Mutating an antibody Fv against a Tolumonas anti-anti-sigma factor family protein

The target is an anti-anti-sigma factor family protein from Tolumonas (residues written without a prefix): MKLTGNLDAVQVTQLWPGREELFRQNELDVSSVNKIDSAGVAFLVKWAQACQATNQRLLVQGASPELVQLISLYGVSALFDLASSQ

The starting Fv (heavy chain H:, light chain L:, each numbered sequentially): VH: QVQLVQSGAEVKKPGSSVKVSCKASGGSSDNYGAHWVRQAPGQGLEYLGYISPILGYENYNEKFKGRVTITADKSTSTAYMELSSLRSEDTAVYYCAREERSDGGDDLYYWGQGTMVTVSS VL: DVVMTQSPLSLPVTLGQPASISCRSSQSLVGSDGDNMLYWFQQRPGQSPRRLIYKASNRDSGVPDRFSGSGSGTDFTLKISRVEAEDVGVYYCMQGFQLPRTFGQGTKLEIK

Here is the predicted structure of the unmutated complex.
Amino acid sequence: MKLTGNLDAVQVTQLWPGREELFRQNELDVSSVNKIDSAGVAFLVKWAQACQATNQRLLVQGASPELVQLISLYGVSALFDLASSQ
Amino acid sequence: QVQLVQSGAEVKKPGSSVKVSCKASGGSSDNYGAHWVRQAPGQGLEYLGYISPILGYENYNEKFKGRVTITADKSTSTAYMELSSLRSEDTAVYYCAREERSDGGDDLYYWGQGTMVTVSS
Amino acid sequence: DVVMTQSPLSLPVTLGQPASISCRSSQSLVGSDGDNMLYWFQQRPGQSPRRLIYKASNRDSGVPDRFSGSGSGTDFTLKISRVEAEDVGVYYCMQGFQLPRTFGQGTKLEIK
């Protein structure tokens, strides 16, 4: 699954109704995400929780240094498999 | 360079509650949440739960569901764990812990000194 | 919950000799990035746990190089190449694959 644009409160609100289908995927490409806020990170945490319910972990690919710093600041790094944009 | 300093030992009666504090200092770790782990005398380690106060995220071990409440106070950089309806089996050292935020080292790296809670009738 | 099983539970060792501790998980600890979400802790008498090894084989800063971790999937090993007196304590493995985190029962290392 690839996300583009922003991952913020506006985008999360638009994605929320379809989240159950989205959360069945355990791989997410965020390399084209421009901006992310705390609502965006909270959405990713909900996704990671859904993956755990089926004994999987959410892989977040192409995470920007800003996203990595936010996940770390919020203390939820251990919930994700993060692959750098290297 | 996060340091975790916990509150002092407590002696409690069965049926009461205890609230253990864990104050963080140093580094850039200002999320104010913590993982909580306990160890009964002569026994192994047991995970209690975790919160991210910024995200409102909570995860509690099912074994303690309904008895454990983990909170945080941003103004004092302090996390708290409250255990209610205490039993003698809750006698243990209670630890707070935090993840390391560097590459590759991301789980339970920083530990508090532990808080002994004794529940006696 | 992921069940973690350590062996042996008691490990008497002669100073200067090697020691080996086994840890097994009830499910694979391999994350989606290929990392093994397995961690080793040392607890010296009267002290808090200290992390030694993260993600199965990576030694934390300040941990002596006589400690090494290996294994993958469900089977993991902590080795001490030459046991020293300061190594006395209890060793725990932990899975970092899911919440709640779960620990092995502990292996008590003693000097003979």
């Amino acid at each position: 699954m690839k996300l583009t644009g922003n991952l913020d409160a506006v985008q999360v609100t638009q994605l929320w109704p379809g989240r159950e289908e989205l959360f069945r995927q355990n791989e997410l490409d965020v390399s084209s995400v421009n901006k992310i806020d705390s609502a965006g990170v909270a959405f990713l945490v909900k996704w990671a929780q859904a993956c755990q319910a089926t004994n999987q972990r959410l892989l977040v690919q192409g995470a920007s240094p800003e996203l990595v710093q936010l996940i770390s600041l919020y203390g939820v790094s251990a919930l994700f498999d993060l692959a750098s944009s290297q | 360079q996060v340091q975790l300093v916990q509150s002092g030992a407590e002696v409690k009666k069965p049926g009461s509650s205890v609230k253990v504090s864990c104050k963080a200092s140093g580094g850039s770790s200002d999320n104010y949440g913590a993982h909580w782990v306990r160890q009964a005398p002569g026994q192994g380690l047991e995970y209690l739960g975790y919160i991210s106060p910024i995200l409102g995220y909570e995860n509690y071990n099912e074994k303690f569901k309904g008895r454990v409440t983990i909170t945080a106070d941003k103004s004092t950089s302090t996390a708290y764990m409250e255990l209610s309806s205490l039993r003698s089996e809750d006698t243990a050292v209670y630890y707070c812990a935090r993840e390391e935020r560097s590459d590759g080292g991301d789980d339970l790296y920083y530990w508090g000194q532990g808080t002994m809670v004794t529940v006696s009738s | 919950d992921v069940v973690m099983t350590q062996s042996p539970l008691s490990l008497p060792v002669t100073l200067g000799q090697p020691a080996s501790i086994s840890c097994r998980s009830s499910q694979s600890l391999v994350g989606s990035d290929g990392d093994n979400m397995l961690y080793w802790f040392q607890q010296r008498p009267g002290q808090s746990p200290r992390r030694l090894i993260y993600k199965a084989s990576n030694r934390d800063s300040g941990v002596p190089d006589r400690f090494s971790g290996s294994g993958s999937g469900t089977d993991f090993t902590l080795k001490i190449s030459r046991v020293e007196a300061e190594d006395v304590g209890v060793y725990y493995c932990m899975q970092g694959f899911q919440l709640p985190r779960t620990f092995g029962q502990g292996t008590k290392l003693e000097i003979k």

Nothing here is measured in a laboratory: the structures and the effects of the mutations are all computed predictions.

Step 1. H:I54P, in CDR-H2, is predicted to stabilize the complex. The isoleucine rests against target Y74, and the proline does the same, so the contacts alone do not explain the gain. Proline restricts the backbone and may hold the loop in a shape that suits this surface. This variant becomes the parent, the best design so far, on which the next mutations are made.

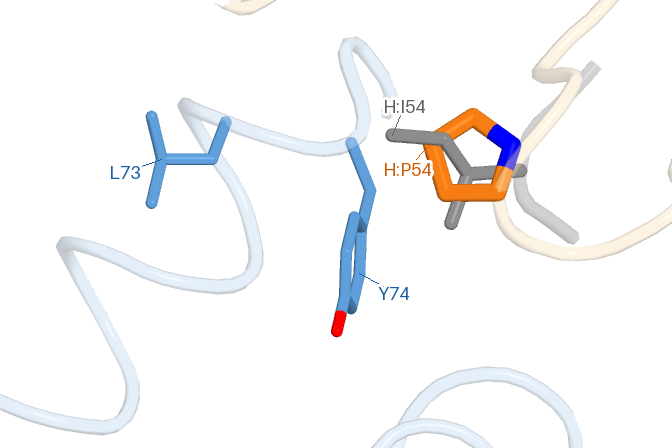
H:I54P beside target L73 and Y74, with the old side chain in gray, the new one in orange and target residues in blue. In every panel, a dashed line is a polar contact in that particular model; the description keeps to bonds found in a majority of the models.

Step 2. H:D106Y in CDR-H3 is paired with L:F97P in CDR-L3, and computed binding goes down sharply. In the parent, H:D106 lies against target S77 and A78, while L:F97 covers N55, Q56 and R57 and hydrogen-bonds to R57 through its backbone. The variant cannot be placed reliably on the target. Tyrosine may be too bulky, or proline may distort the loop, and neither is kept.

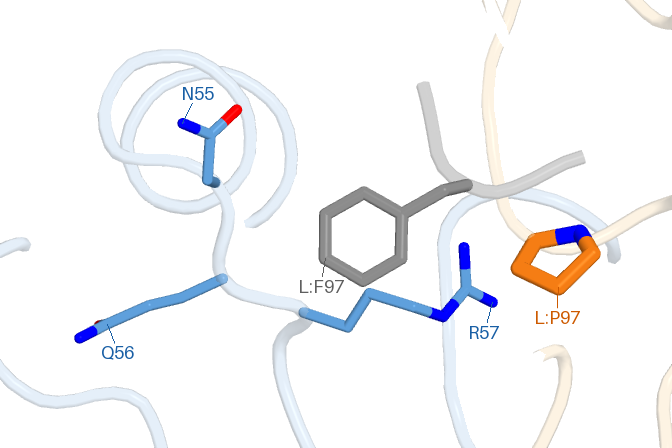
L:F97P with target N55, Q56 and R57.

Step 3. For H:S102G in CDR-H3 with L:D33N in CDR-L1, the predicted effect is positive. H:S102 only grazes target V68, S77 and L82, and the glycine has no lasting contact. L:D33 holds a negative charge next to target D81, whereas the neutral asparagine stays against D81 and adds a hydrogen bond to the backbone of L82. Relief of repulsion is a plausible reason, although the mutations are not tested separately. Both enter the parent.

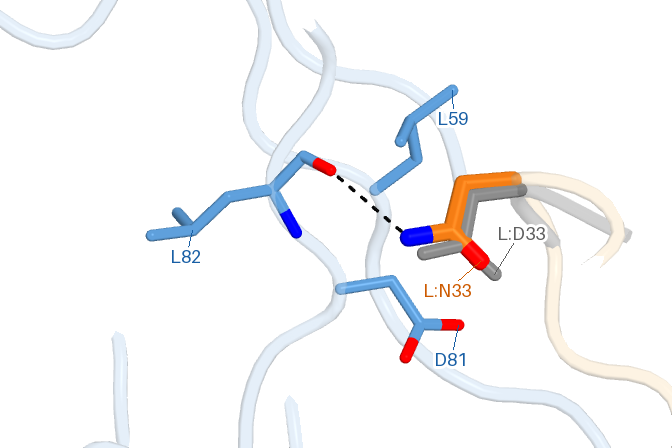
L:D33N with target L59, D81 and L82.

Step 4. H:D30N, in CDR-H1, leaves computed binding essentially unchanged. Either side chain merely brushes target L73. The swap from acid to amide is the same as at L:33, but here there is no evident charge conflict to relieve. The parent keeps H:D30.

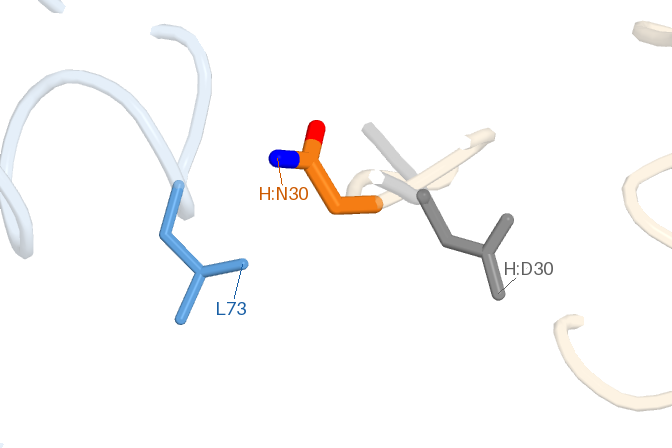
H:D30N near target L73.

Step 5. The predicted effect of H:R101T, in CDR-H3, is about neutral. Arginine and threonine each make only marginal contact with target S72, which suggests that neither the length nor the charge of the arginine matters much here. The mutation is not carried forward.

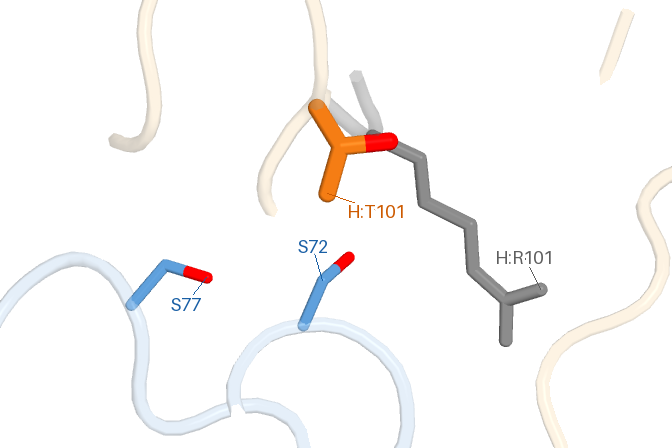
H:R101T with target S72 and S77.

Step 6. H:G104D in CDR-H3, together with L:F97Y, is predicted to destabilize the complex. H:104 has no persistent target contact before or after. At L:97, tyrosine adds a hydrogen bond to the backbone of target N55 but gives up the packing against Q56. That may be a poor trade, or CDR-H3 may need the flexibility of this glycine. The parent stands.

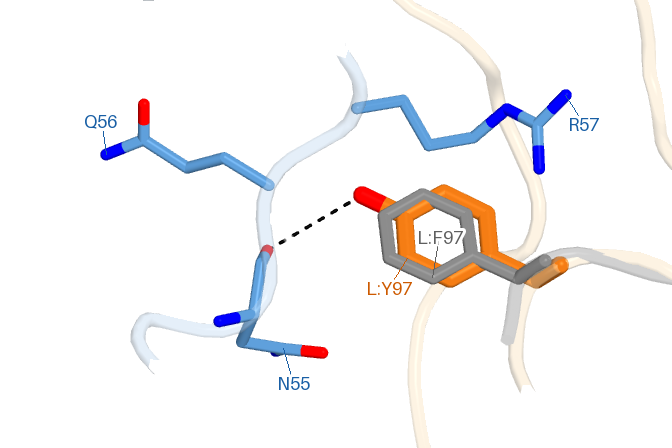
L:F97Y with target N55, Q56 and R57.

Step 7. With H:E99V in CDR-H3 and L:N33Y, the predicted effect is strongly negative. In the parent, H:E99 sits against target G75 and S77 and hydrogen-bonds to the S77 side chain and to the backbone of S77 and A78. A valine side chain cannot make such bonds, and a tyrosine may not fit where L:N33 meets D81 and L82. These reasons are inferred from the parent, since the variant has no dependable bound structure. Both mutations are dropped.

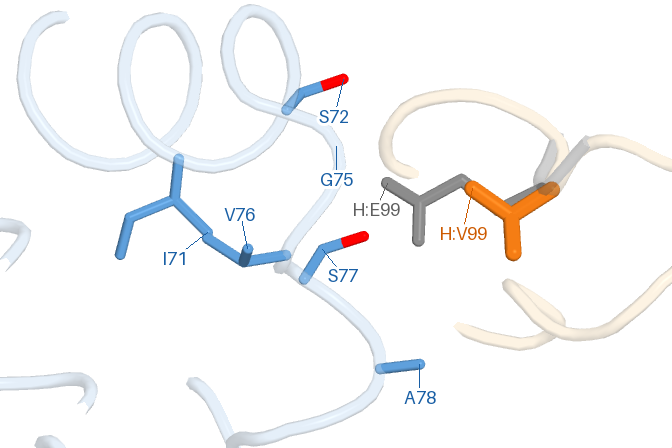
H:E99V with target I71, S72 and G75 through A78.

Step 8. The CDR-L3 neighbours L:F97N and L:Q98W send computed binding steeply down. The asparagine hydrogen-bonds to target R57 but lacks the packing of the phenyl ring. The tryptophan lies on N55 and Q56, whereas the glutamine lies on Q52. Although L:S32 and L:L99 gain some packing, H:E99 loses its hold on S77, suggesting that a change in this loop can shift the heavy chain too. The parent is retained.

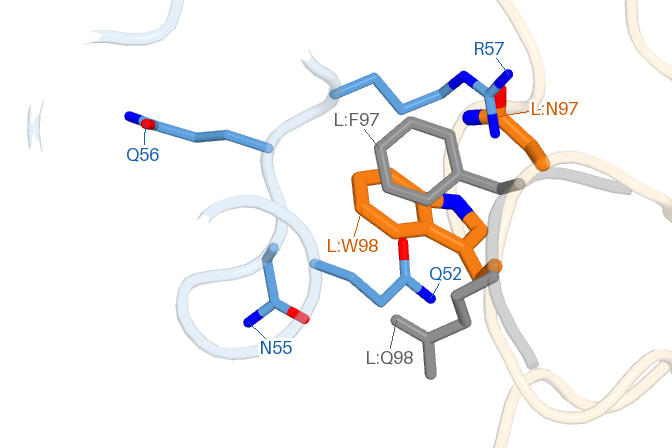
L:F97N and L:Q98W with target Q52, N55, Q56 and R57.

Step 9. H:L55D in CDR-H2, combined with L:N33W, is predicted to destabilize the complex greatly. H:L55 nestles among target S38, V41, A42, Y74 and V76, a largely nonpolar patch where burying a carboxylate should be costly. Tryptophan also replaces the small amide that bonds to the backbone of target L82. No reliable binding geometry emerges, and either mutation could be responsible. Neither is kept.

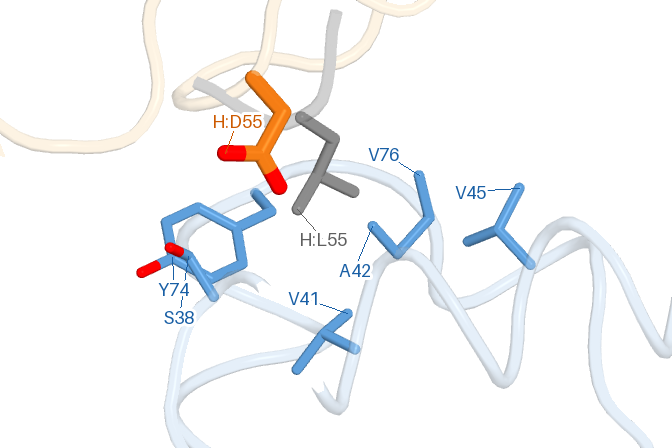
H:L55D laid onto the parent's pose, with target S38, V41, A42, V45, Y74 and V76.

Step 10. L:Q27Y in CDR-L1 and L:Q98Y have a large negative predicted effect. L:27 gives up a faint contact with target N55, and L:98 moves from Q52 to R57. H:Y57 gains packing on V76 and L:S32 a hydrogen bond to D81, but H:E99 comes away from S77. As in step 8, an aromatic residue at L:98 accompanies this loss, which hints that its bulk changes how the Fv is seated. The parent stays.

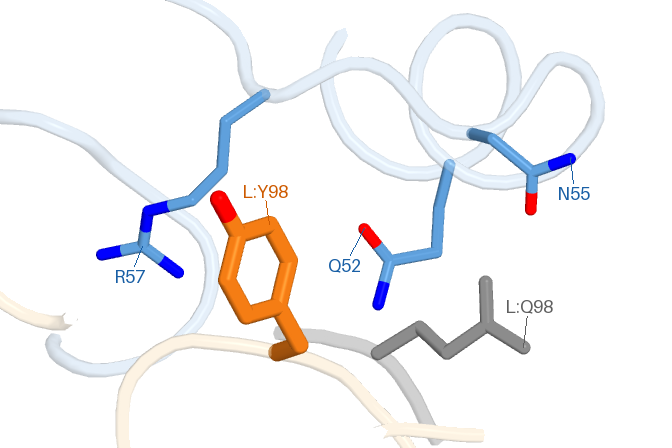
L:Q98Y with target Q52, N55 and R57.

Step 11. When L:M37F in CDR-L1 is made with L:F97Y, computed binding goes far down. The methionine touches target R57, and the phenylalanine reaches D81 as well, but L:S32 loses its hydrogen bond to the R57 backbone. L:Y97 bonds to the N55 backbone while losing packing on N55 and Q56. A rigid ring at L:37 may crowd a site that accommodates flexible methionine. The pair is discarded.

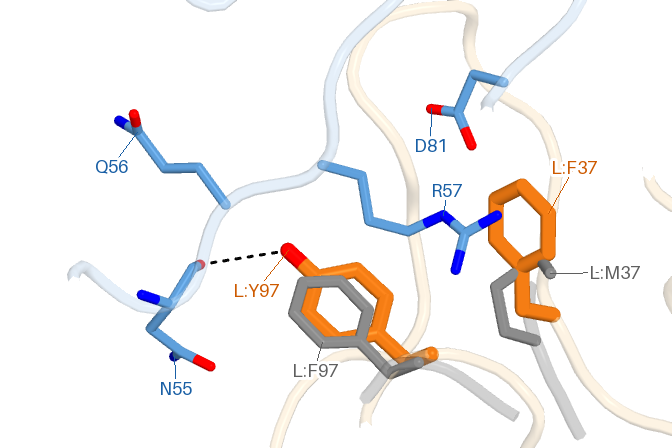
L:M37F and L:F97Y with target N55, Q56, R57 and D81.

Step 12. H:E99Q with L:F97Y is predicted to destabilize the complex. Glutamine still touches target G75 and bonds to the S77 side chain, but the bonds to the backbone of S77 and A78 disappear. A carboxylate is generally a better partner than an amide for backbone NH groups, which could explain this. L:Y97 makes the same exchange as in step 11 and may share the cost. The parent is unchanged.

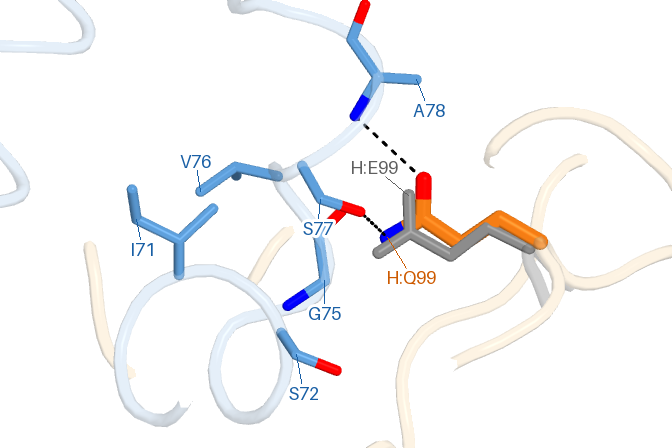
H:E99Q with target I71, S72 and G75 through A78.

Step 13. H:E99Q is now paired with L:R101L in CDR-L3, and the predicted effect is negative. The glutamine bonds to the backbone of target L73 and no longer engages S77 or A78. Leucine removes a positive charge near target R57 but finds no steady contact of its own. Packing is also lost between L:M37 and R57, L:F97 and N55, and L:Q98 and Q52. These losses appear to outweigh any relief of repulsion, and neither mutation is kept.

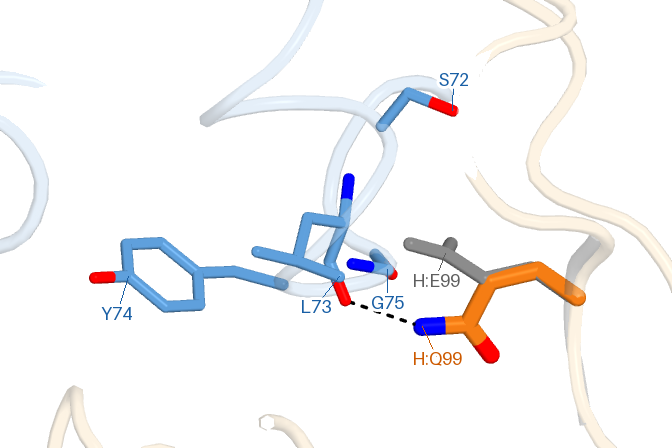
H:E99Q with target S72, L73, Y74 and G75, the parent being laid onto the new pose.

Step 14. L:G31Q and L:M37W, both in CDR-L1, are predicted to destabilize the complex severely. Where glycine only skims target R57 and D81, glutamine lies against R57 and bonds to its backbone. Tryptophan keeps the methionine's contact with R57 and adds D81. However, L:S32 loses its contacts with R57, L59 and D81 and turns to target E27, while L:N33 picks up L59 and a hydrogen bond to D81. The larger side chains seem to push the loop out of its favored position. The parent stands.

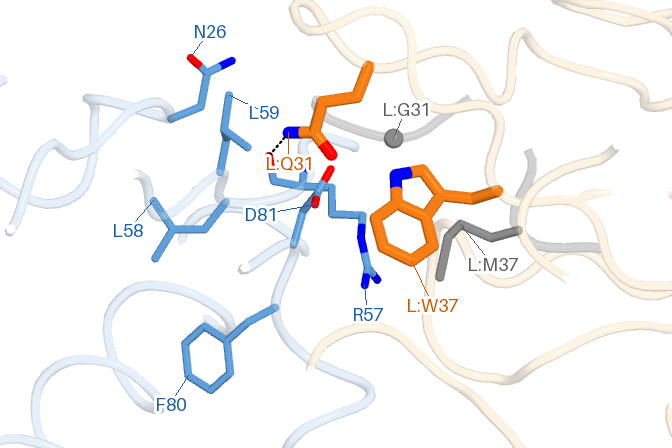
L:G31Q and L:M37W with target N26, R57, L58, L59, F80 and D81.

Step 15. With H:G56D in CDR-H2 and L:R101L, computed binding goes down. H:56 has no stable target contact in either form. The like-charge pairing with target R57 disappears and H:G105 gains a backbone-to-backbone hydrogen bond with S77, so the contacts do not account for the result. Perhaps H:G56 or L:R101 supports the shape of its loop. Both remain in the parent.

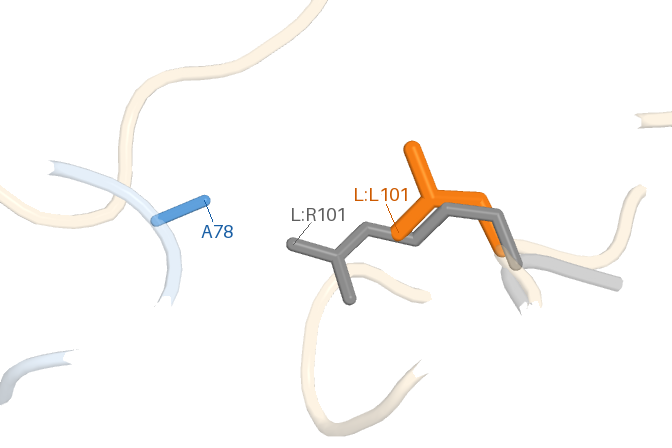
L:R101L near target A78.

Step 16. H:L55R, on its own, has a strongly negative predicted effect. The leucine's fit against target S38, V41, A42, Y74 and V76 gives way to a complex with no well-defined arrangement. Here the loss can be assigned to a single position. Together with step 9, it suggests that this patch favors a nonpolar side chain over a charge of either sign. H:L55 stays.

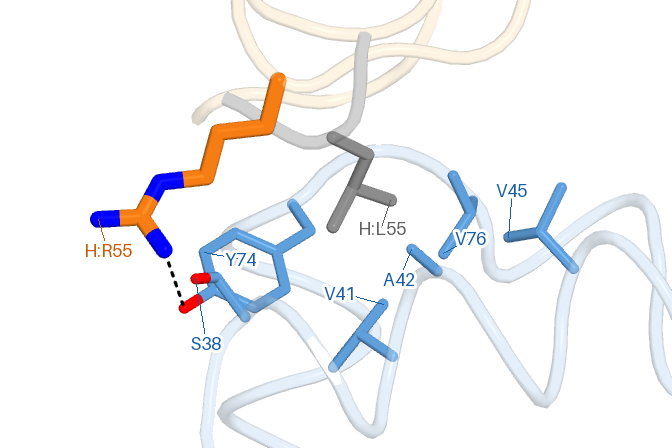
H:L55R with target S38, V41, A42, V45, Y74 and V76.

Step 17. With H:S28T in CDR-H1 and H:E100G in CDR-H3, computed binding goes up. Neither position has a steady target contact before or after, and L:S32 even loses its packing on target L59, so the contacts offer no explanation. A glycine might let the neighbouring H:E99 settle more easily, but the share of each mutation is unknown. Both join the parent.

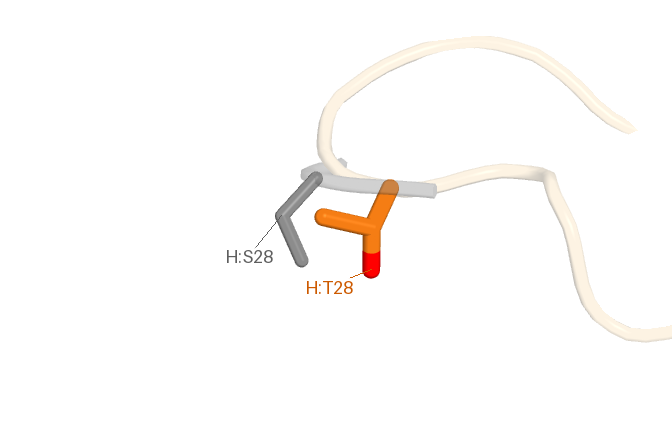
H:S28T, with no target residue close enough to be drawn.

Step 18. H:L108F in CDR-H3 with L:F97Y is predicted to destabilize the complex. Neither residue at H:108 engages the target consistently. L:Y97 again trades packing on target N55 and Q56 for a bond to the N55 backbone, while L:Q27 gains a bond to N55 and L:S32 gains packing on L59 and D81. Computed binding falls in every variant containing L:F97Y, which casts suspicion on it, although it is never tested alone. The pair is dropped.

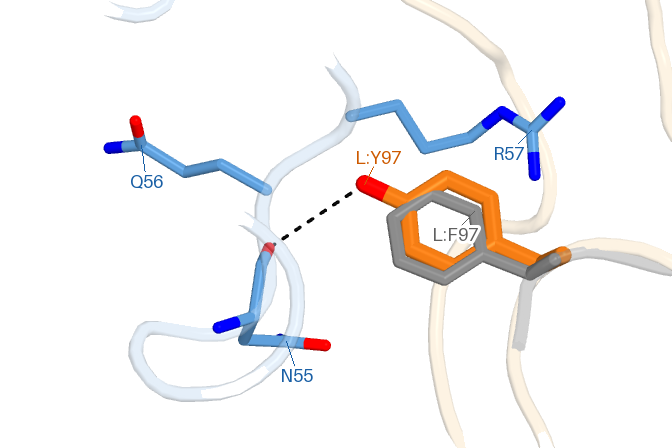
L:F97Y alongside target N55, Q56 and R57.

The best design overall is the parent from step 17, carrying H:S28T, H:I54P, H:E100G, H:S102G and L:D33N. Its computed binding is far better than that of the starting Fv, and its interface is predicted with moderate confidence.

Its sequence is: VH: QVQLVQSGAEVKKPGSSVKVSCKASGGTSDNYGAHWVRQAPGQGLEYLGYISPPLGYENYNEKFKGRVTITADKSTSTAYMELSSLRSEDTAVYYCAREGRGDGGDDLYYWGQGTMVTVSS VL: DVVMTQSPLSLPVTLGQPASISCRSSQSLVGSNGDNMLYWFQQRPGQSPRRLIYKASNRDSGVPDRFSGSGSGTDFTLKISRVEAEDVGVYYCMQGFQLPRTFGQGTKLEIK

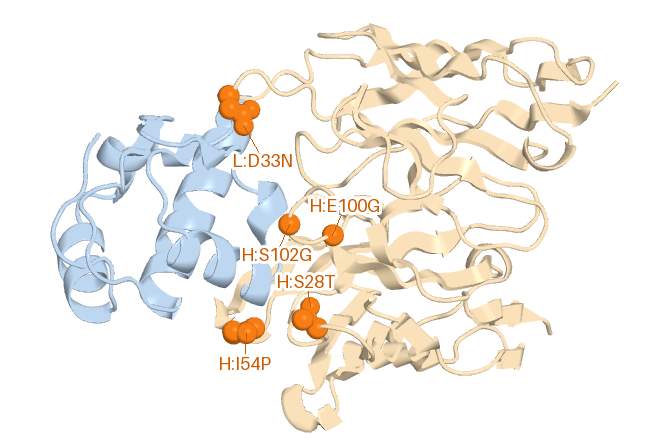
The whole final complex, with the target in pale blue, the binder in pale orange and the side chains that differ from the start as orange spheres.

On the heavy chain, the predictions favor a nonpolar side chain, here leucine, at H:55 against target V41, A42, Y74 and V76, with proline at H:54 beside Y74. They also favor glutamate at H:99, bonded to S77 and the A78 backbone. H:Y50 and H:S52 bond to the target backbone around Y74, and H:Y57 covers V45, Q49 and L79, though no alternatives are tried at these positions. H:30 and H:101 tolerate the substitutions made there. Glycines at H:100 and H:102 and threonine at H:28 belong to favorable pairs, without steady contacts of their own.

On the light chain, the predictions favor a small neutral amide at L:33 beside target D81, flexible methionine at L:37 against R57, phenylalanine at L:97 across N55 to R57, and glutamine at L:98 against Q52. L:S32, L:G96 and L:L99 supply further hydrogen bonds. These preferences all come from paired mutations and are correspondingly tentative.

The predictions argue against a charge at H:55, loss of the H:99 carboxylate, an acid facing target D81, tyrosine at L:97, and aromatic bulk at L:33, L:37 or L:98. Added contacts do not raise computed binding when they come at the expense of the hydrogen bonds that H:E99 and L:S32 make to the target's backbone.